User: The target is a DUF11 domain-containing protein from Sphingomonadales, possibly just one domain of it.

Target sequence: MKSGAWLVALACMAAPQLAWARQEIRLERQMFVERVSTDINGRARRVLESAGRAESGDQLIFVVNWRNAGNRPIRNLAVTNAVPRGAQPDLTDPAMQVSVDGGARWGRLSDLWLPTALGGTRRAVPADITHIRWTVPDEISPGESGRLSYRATVR

Starting minibinder, 72 residues: MKRIVRVSWDDLLDALLDAMENGEKEKEFELDDDVIVRAFMEDGRLYYDVTDKNGNSPYEVRDDFVEVIIDD

Predicted structure:
Amino acid sequence: MKSGAWLVALACMAAPQLAWARQEIRLERQMFVERVSTDINGRARRVLESAGRAESGDQLIFVVNWRNAGNRPIRNLAVTNAVPRGAQPDLTDPAMQVSVDGGARWGRLSDLWLPTALGGTRRAVPADITHIRWTVPDEISPGESGRLSYRATVR
Amino acid sequence: MKRIVRVSWDDLLDALLDAMENGEKEKEFELDDDVIVRAFMEDGRLYYDVTDKNGNSPYEVRDDFVEVIIDD
Repeated sequence: MKSGAWLVALACMAAPQLAWARQEIRLERQMFVERVSTDINGRARRVLESAGRAESGDQLIFVVNWRNAGNRPIRNLAVTNAVPRGAQPDLTDPAMQVSVDGGARWGRLSDLWLPTALGGTRRAVPADITHIRWTVPDEISPGESGRLSYRATVR
Repeated sequence: MKRIVRVSWDDLLDALLDAMENGEKEKEFELDDDVIVRAFMEDGRLYYDVTDKNGNSPYEVRDDFVEVIIDD
């Protein structure tokens, strides 16, 4: 039997510095490559592959499953993902922020800037994006879970 | 008459992944009165398509929704 073990379980703690407050956010990250396939009858089907190799023009779908495994409510959960080299994320979701400097500054792409070699600044462009971040503003009760996703195009 | 039904991409993805978490090898479900999703697992891959109730589907997945054209 073939295993569909395309899930990768990651335990990533946002703000673990609250020592005795059991802030145990469990994160499980998945990445799918989406392609269109034509079956024997000429009908288009969509295929999601978790272990596939991404090629130029492919759509990537990143999924983060989160769960409050702790015993206290959590507010404003922030989930940060590094952007793979060559991927261009879709920034349509207003809850997303980006960083062009490795996570030092965050915002909408249009609000970000980078220093130039000549001592000035330039506006950030999509190719400068190093990280993306979502903030989930609702209060998350113990045992509560949810899912975040975003799309990116491989260049 | 043709009409367009739009389904949120996030809703579609949630439904697909929830079906898979229940260990189902294949599933058919309705996202709207007239929009049918068929999904199945094979060799670690999730296949799906979106159709009207007659099995026809010119649909397009966009960044935030799936459009299904229904020809009544």

What is the binding site like?

Model: It consists mostly of beta strands, where hydrophobic target residues such as Phe32, Leu48, Ile61 and Val63 mix with arginines, including Arg46, Arg147 and Arg151. A target loop adds Asp90, Thr92 and Asp93. The binder lays its first helix against this surface, while its fourth strand pairs with the backbone of target Arg46 and Leu48. All structures and effects on binding here are a model's predictions, presumably reasonable but not measured.

User: The first trial is Val61Ile, in the binder's fifth strand. What happens?

Model: Predicted binding is stronger, and this becomes the working design. Both valine and isoleucine rest against target Arg46, so the contacts do not explain the gain. Isoleucine keeps the branched shape that suits a strand, and its extra carbon may fit more snugly.

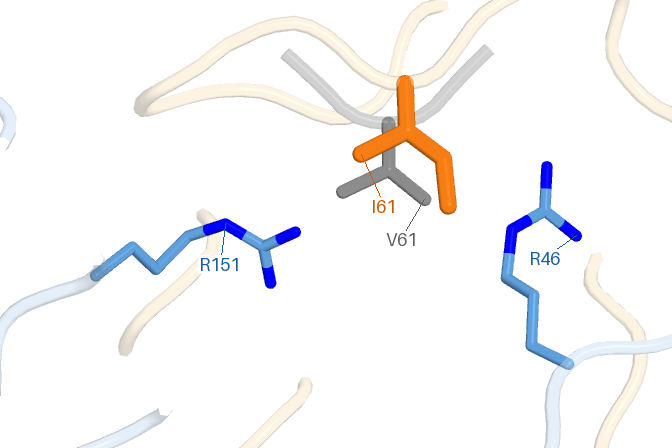
Val61Ile beside target Arg46 and Arg151, with the old side chain gray, the new one orange and target residues blue. The close-ups each come from a single predicted structure, whose polar contacts are dashed; the text goes by what most predictions agree on, which may be fewer bonds.

User: What about Leu17Pro, in the first helix?

Model: It is predicted to be severely damaging. Leucine nestles against target Phe32, Val63 and Arg147, whereas the proline variant cannot be placed reliably on the target. Proline lacks the backbone NH needed for helical hydrogen bonding, so it may distort the helix as well as lose the packing.

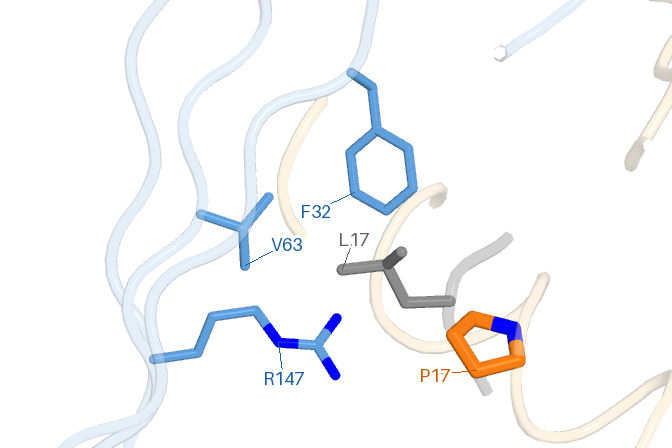
Leu17Pro with target Phe32, Val63 and Arg147.

User: How does Tyr48Ala fare in the fourth strand?

Model: It is expected to reduce affinity greatly. The tyrosine hydrogen-bonds to target Glu34, lies against Arg46 and Leu48, and pairs with Arg46 through its backbone. With alanine, no dependable binding arrangement emerges, probably because a methyl group replaces neither the ring nor its hydroxyl.

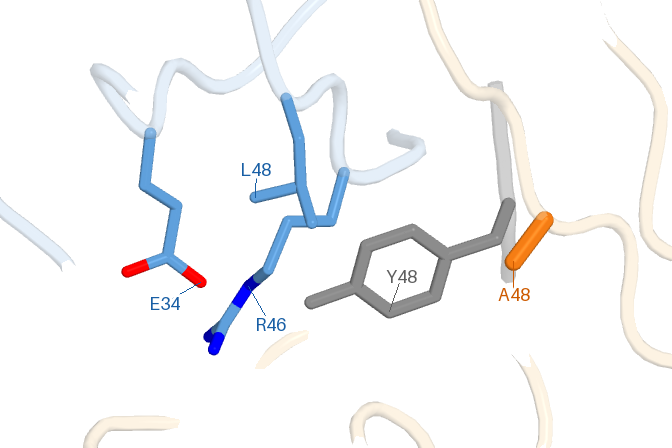
Tyr48Ala with target Glu34, Arg46 and Leu48.

User: And Leu13Met, in the first helix?

Model: This is computed to be unfavorable, so leucine stays. Leucine touches target Ile61, and methionine reaches Leu48 as well. Binder Tyr59 also gains a hydrogen bond to target Arg46, and binder Ile61 meets target Arg151. These added contacts do not account for the loss, though ordering a flexible methionine may carry a cost.

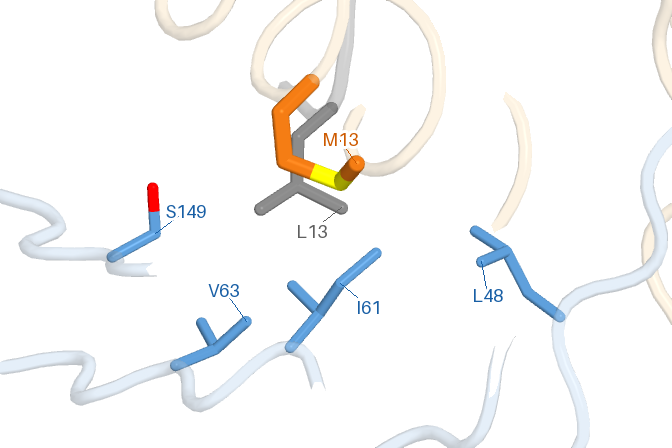
Leu13Met among target Leu48, Ile61, Val63 and Ser149.

User: What does Asp10Lys do in the same helix?

Model: It is expected to enhance affinity and joins Val61Ile in the working design. Aspartate only grazes target Ser149, while lysine forms a salt bridge with target Asp93 and a hydrogen bond to the Ser149 backbone. Its length and positive charge seem to suit the acidic loop. Binder Asp63 also comes to rest on target Thr92.

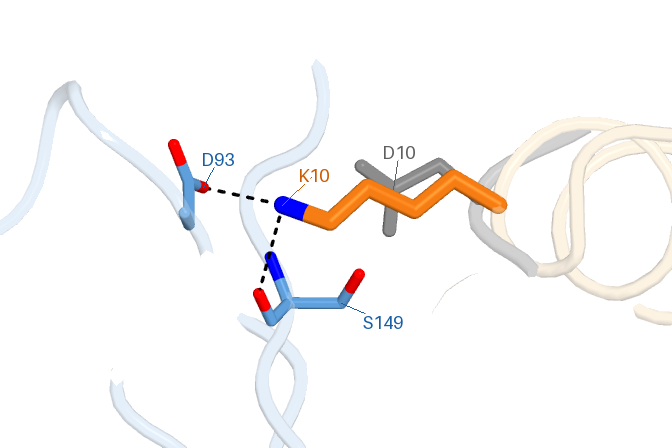
Asp10Lys with target Asp93 and Ser149.

User: What is the prediction for Tyr48Ser?

Model: Predicted binding is much weaker. Serine retains the backbone bond to target Arg46 but loses the Glu34 hydrogen bond and the ring's packing. The binder shifts, bringing its Trp9 against target Glu34 and Arg46 while its Met20 leaves target Phe32. Strand pairing alone seems unable to hold the original position.

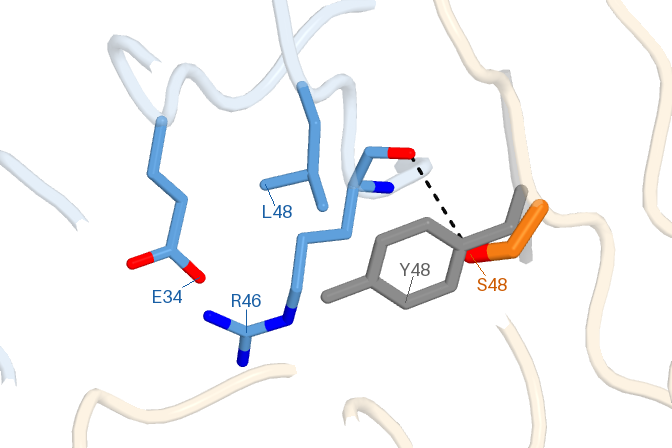
Tyr48Ser beside target Glu34, Arg46 and Leu48.

User: How about Asp63Val, in a binder loop?

Model: It is predicted to destabilize the complex and is not kept. Aspartate touches target Thr92 and sits near the like-charged Asp90. Valine removes that charge and contacts both, which looks helpful, so the contacts leave the result unexplained. A beta-branched residue may suit this loop poorly.

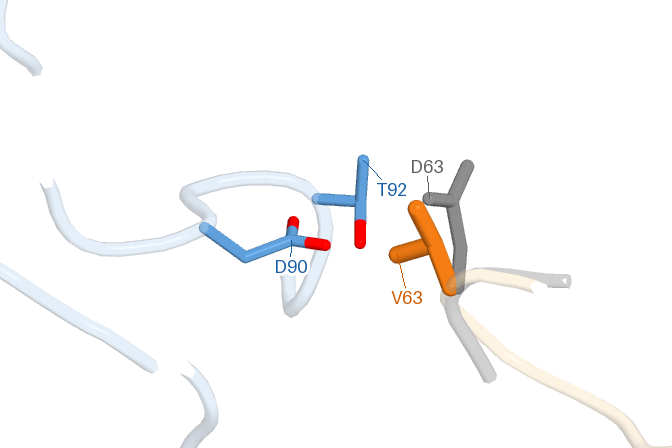
Asp63Val with target Asp90 and Thr92.

User: What comes of Leu46Phe, in the fourth strand?

Model: It is predicted to be tolerated, with no clear gain, so the working design keeps leucine. Either residue leans on target Leu48 and pairs with its backbone. The larger ring apparently does the same job, and new salt bridges elsewhere, to target Arg43 and Arg45, bring no evident net benefit.

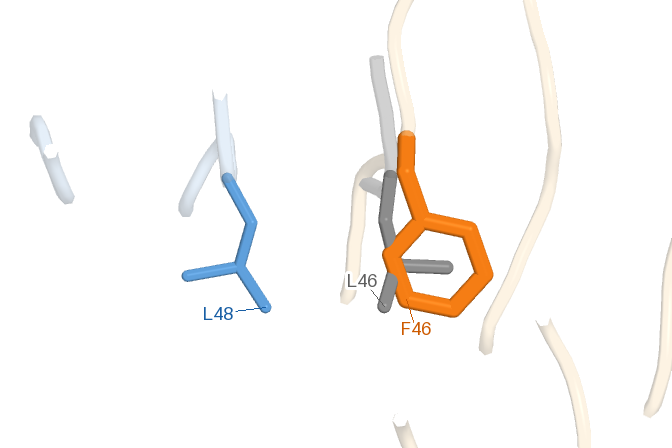
Leu46Phe beside target Leu48.

User: What happens with Lys10Thr?

Model: Affinity is expected to fall, and lysine remains. Threonine makes only glancing contact with target Ser149, giving up both the hydrogen bond to its backbone and the salt bridge to Asp93. A short, neutral side chain probably cannot span that gap.

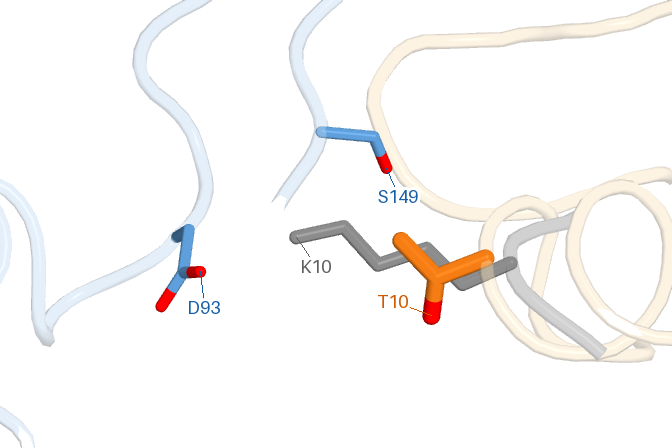
Lys10Thr with target Asp93 and Ser149.

User: And the substitution Tyr48Glu?

Model: It is computed to be highly unfavorable. Glutamate keeps the backbone bond and packing with target Arg46 and even adds a salt bridge to it, but the contacts with Glu34 and Leu48 disappear. The charge pair seems a poor exchange for the ring, and nearby target Glu34 may repel another carboxylate.

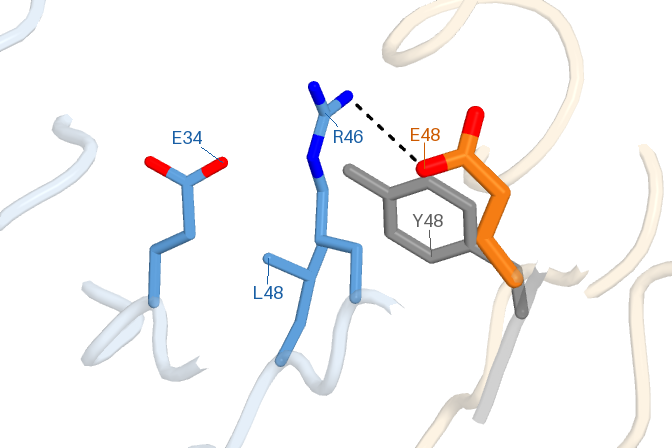
Tyr48Glu among target Glu34, Arg46 and Leu48.

User: How does the Leu17Trp trial turn out?

Model: It is predicted to destabilize the complex severely. Leucine's fit against target Phe32, Val63 and Arg147 gives way to a complex too uncertain to interpret. Tryptophan is hydrophobic too, but probably too bulky. Together with the proline result, this suggests a need for a moderately sized residue that favors a helix.

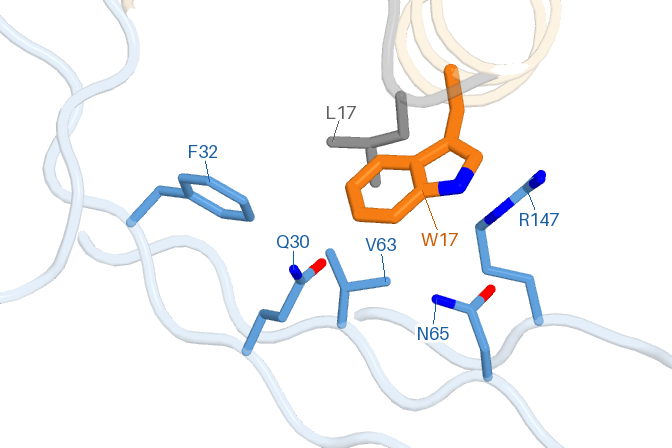
Leu17Trp with target Gln30, Phe32, Val63, Asn65 and Arg147.

User: What about Tyr48Arg?

Model: A large drop in affinity is expected. No trustworthy placement of the binder is found, so there are no new contacts to compare with tyrosine's. Arginine could in principle pair with target Glu34, but it would also put a flexible, positive side chain beside target Arg46, where the ring lies.

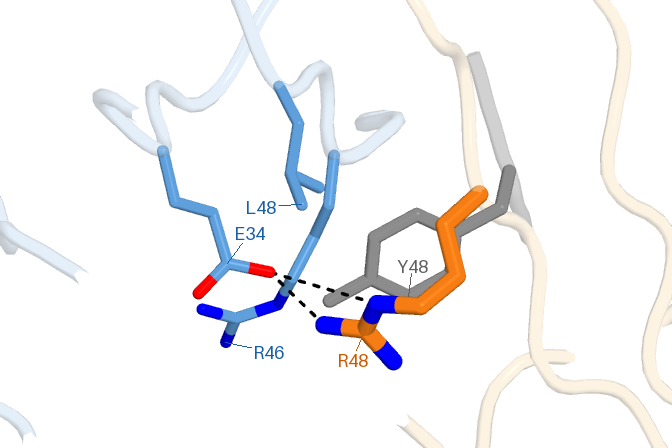
Tyr48Arg with target Glu34, Arg46 and Leu48.

User: What does Lys10Ile do?

Model: Predicted binding is weaker. Isoleucine merely brushes target Arg147, Leu148 and Ser149, without lysine's bonds to Asp93 and Ser149. Contacts change along the helix too: binder Trp9 gains a hydrogen bond to target Ser149, but binder Asp18 loses its salt bridge to target Arg147. As with threonine, losing lysine's reach and charge is a likely cause.

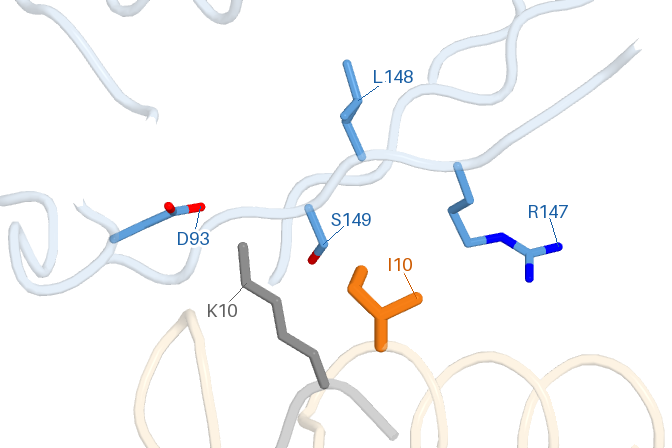
Lys10Ile with target Asp93, Arg147, Leu148 and Ser149.

User: And Tyr47Phe, in the fourth strand?

Model: Predicted binding is essentially unchanged, and tyrosine is retained. Tyrosine lies against target Arg45 and Val47, while phenylalanine keeps only the Val47 contact. The hydroxyl appears to contribute little at this position.

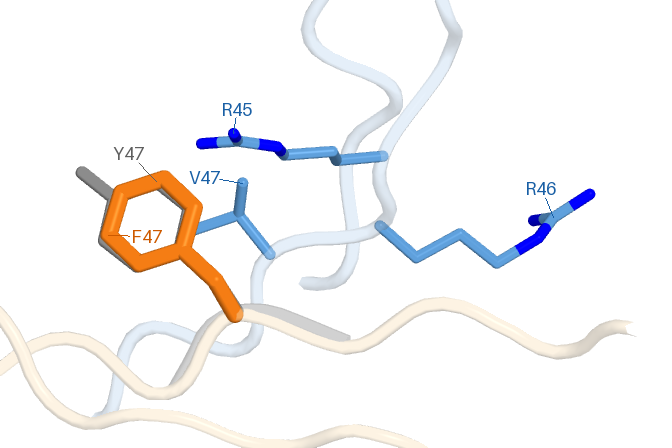
Tyr47Phe beside target Arg45, Arg46 and Val47.

User: How does Tyr48Gln compare with the working design?

Model: It is predicted to be very damaging. Glutamine still pairs with and rests on target Arg46, but misses Glu34 and Leu48, and binder Met20 comes away from target Phe32. Being able to hydrogen-bond seems insufficient without tyrosine's reach and broad, flat surface.

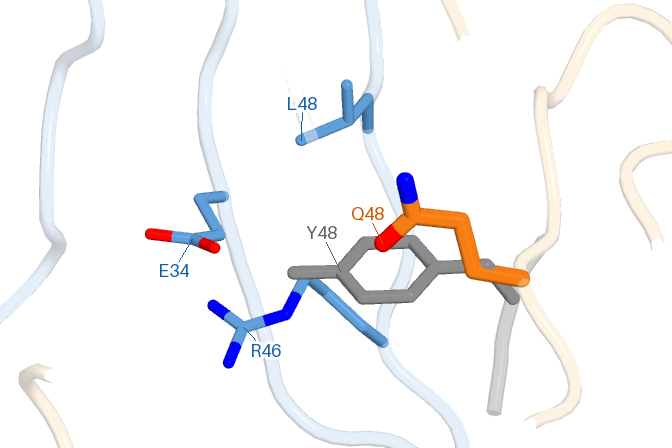
Tyr48Gln beside target Glu34, Arg46 and Leu48.

User: What is the outcome of Tyr48Thr?

Model: The substitution is computed to be strongly unfavorable, and the binder's position becomes uncertain. Threonine suits strands and carries a hydroxyl, yet it is probably too short to reach target Glu34 or cover Arg46 and Leu48 as tyrosine does.

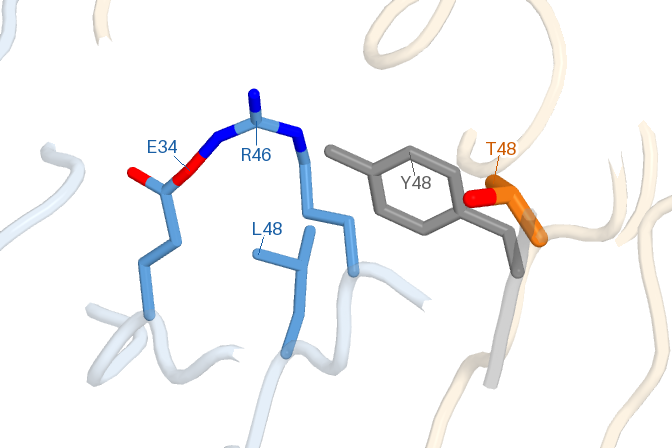
Tyr48Thr among target Glu34, Arg46 and Leu48.

User: What about Trp9Leu, in the first helix?

Model: It is expected to reduce affinity sharply, so tryptophan stays. The indole lies against target Ile61 and Arg151, while leucine yields no reliable model of the complex. A broad aromatic ring can serve both a hydrophobic neighbor and an arginine, which the smaller leucine presumably cannot.

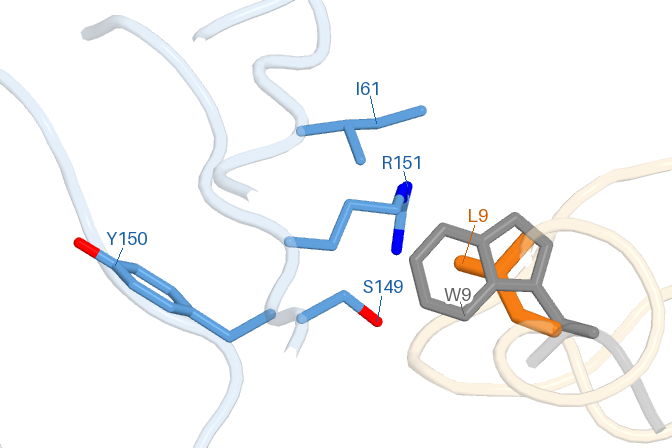
Trp9Leu with target Ile61, Ser149, Tyr150 and Arg151.

User: How does Asp14Glu fare in that helix?

Model: It is computed to be unfavorable and is not carried forward. Both acids form a salt bridge with target Arg147, and glutamate adds packing against it, so the contacts offer no clear reason. The longer side chain may give up more freedom to make the same charge pair.

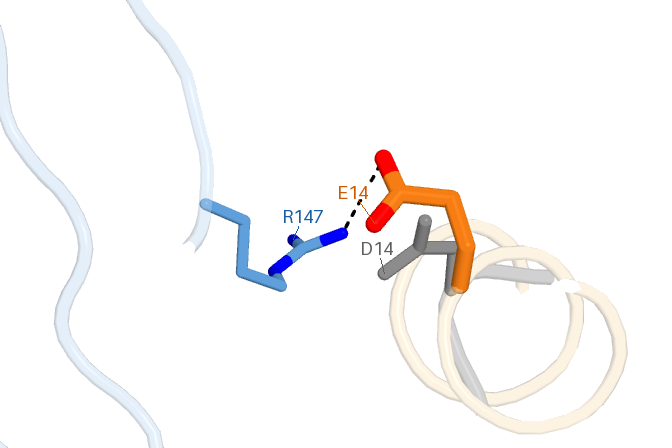
Asp14Glu beside target Arg147.

User: And Asp63Gly, in the loop?

Model: This is predicted to stabilize the complex, and it enters the working design. Glycine only skims target Asp90, Thr92 and Arg151, giving up aspartate's packing on Thr92 but removing a negative charge near Asp90. Binder Trp9 also gains contact with target Tyr150. Valine removes the same charge with weaker predicted binding, so glycine's small size or backbone freedom probably matters.

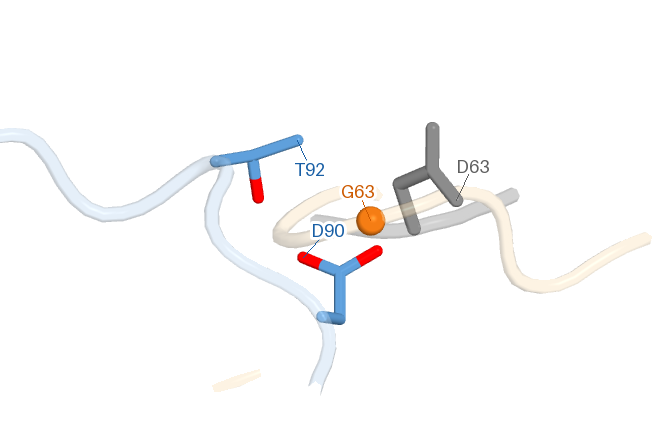
Asp63Gly with target Asp90 and Thr92.

User: Which design is best overall?

Model: It is the working design carrying Val61Ile, Asp10Lys and Asp63Gly. Its predicted binding is far stronger than that of the starting design, and its interface is modelled with confidence.

Final sequence: MKRIVRVSWKDLLDALLDAMENGEKEKEFELDDDVIVRAFMEDGRLYYDVTDKNGNSPYEIRGDFVEVIIDD

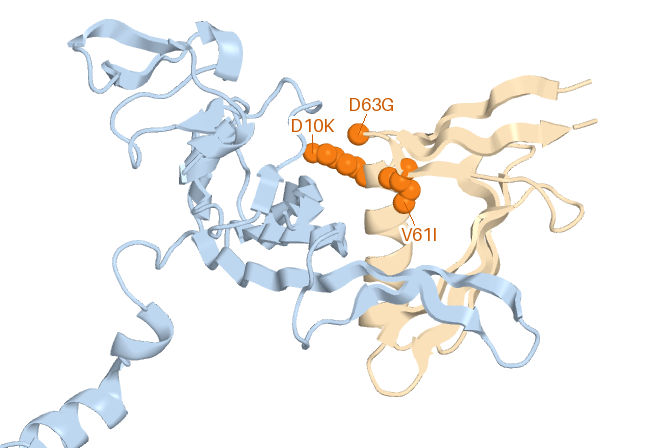
The final complex, with the target pale blue, the binder pale orange and the substitutions Asp10Lys, Val61Ile and Asp63Gly as orange spheres.

User: What does this target want from a binder?

Model: The predictions favor a paired strand alongside a closely fitted helix. In the strand, binder Leu46 and Tyr48 bond to the target backbone, and Tyr48 also reaches target Glu34 while covering Arg46 and Leu48. Every replacement tried for Tyr48 is predicted to be very damaging, though none is aromatic, so the roles of ring and hydroxyl are not separated. Binder positions 46 and 47 both tolerate phenylalanine.

In the helix, the predictions favor a large aromatic Trp9 against target Ile61 and Arg151, Leu13 against target Ile61, and Leu17 against target Phe32 and Val63. A long, positive Lys10 reaches target Asp93, while binder Asp14, Asp18 and Glu21 surround target Arg147 with negative charge. Further along the binder, isoleucine is preferred at 61 and glycine at 63.

They disfavor proline or tryptophan at binder position 17, leucine at 9, shorter neutral residues at 10, methionine at 13, glutamate at 14, and aspartate or valine at 63. Added contacts alone are a poor guide, since several variants gain them while predicted binding weakens.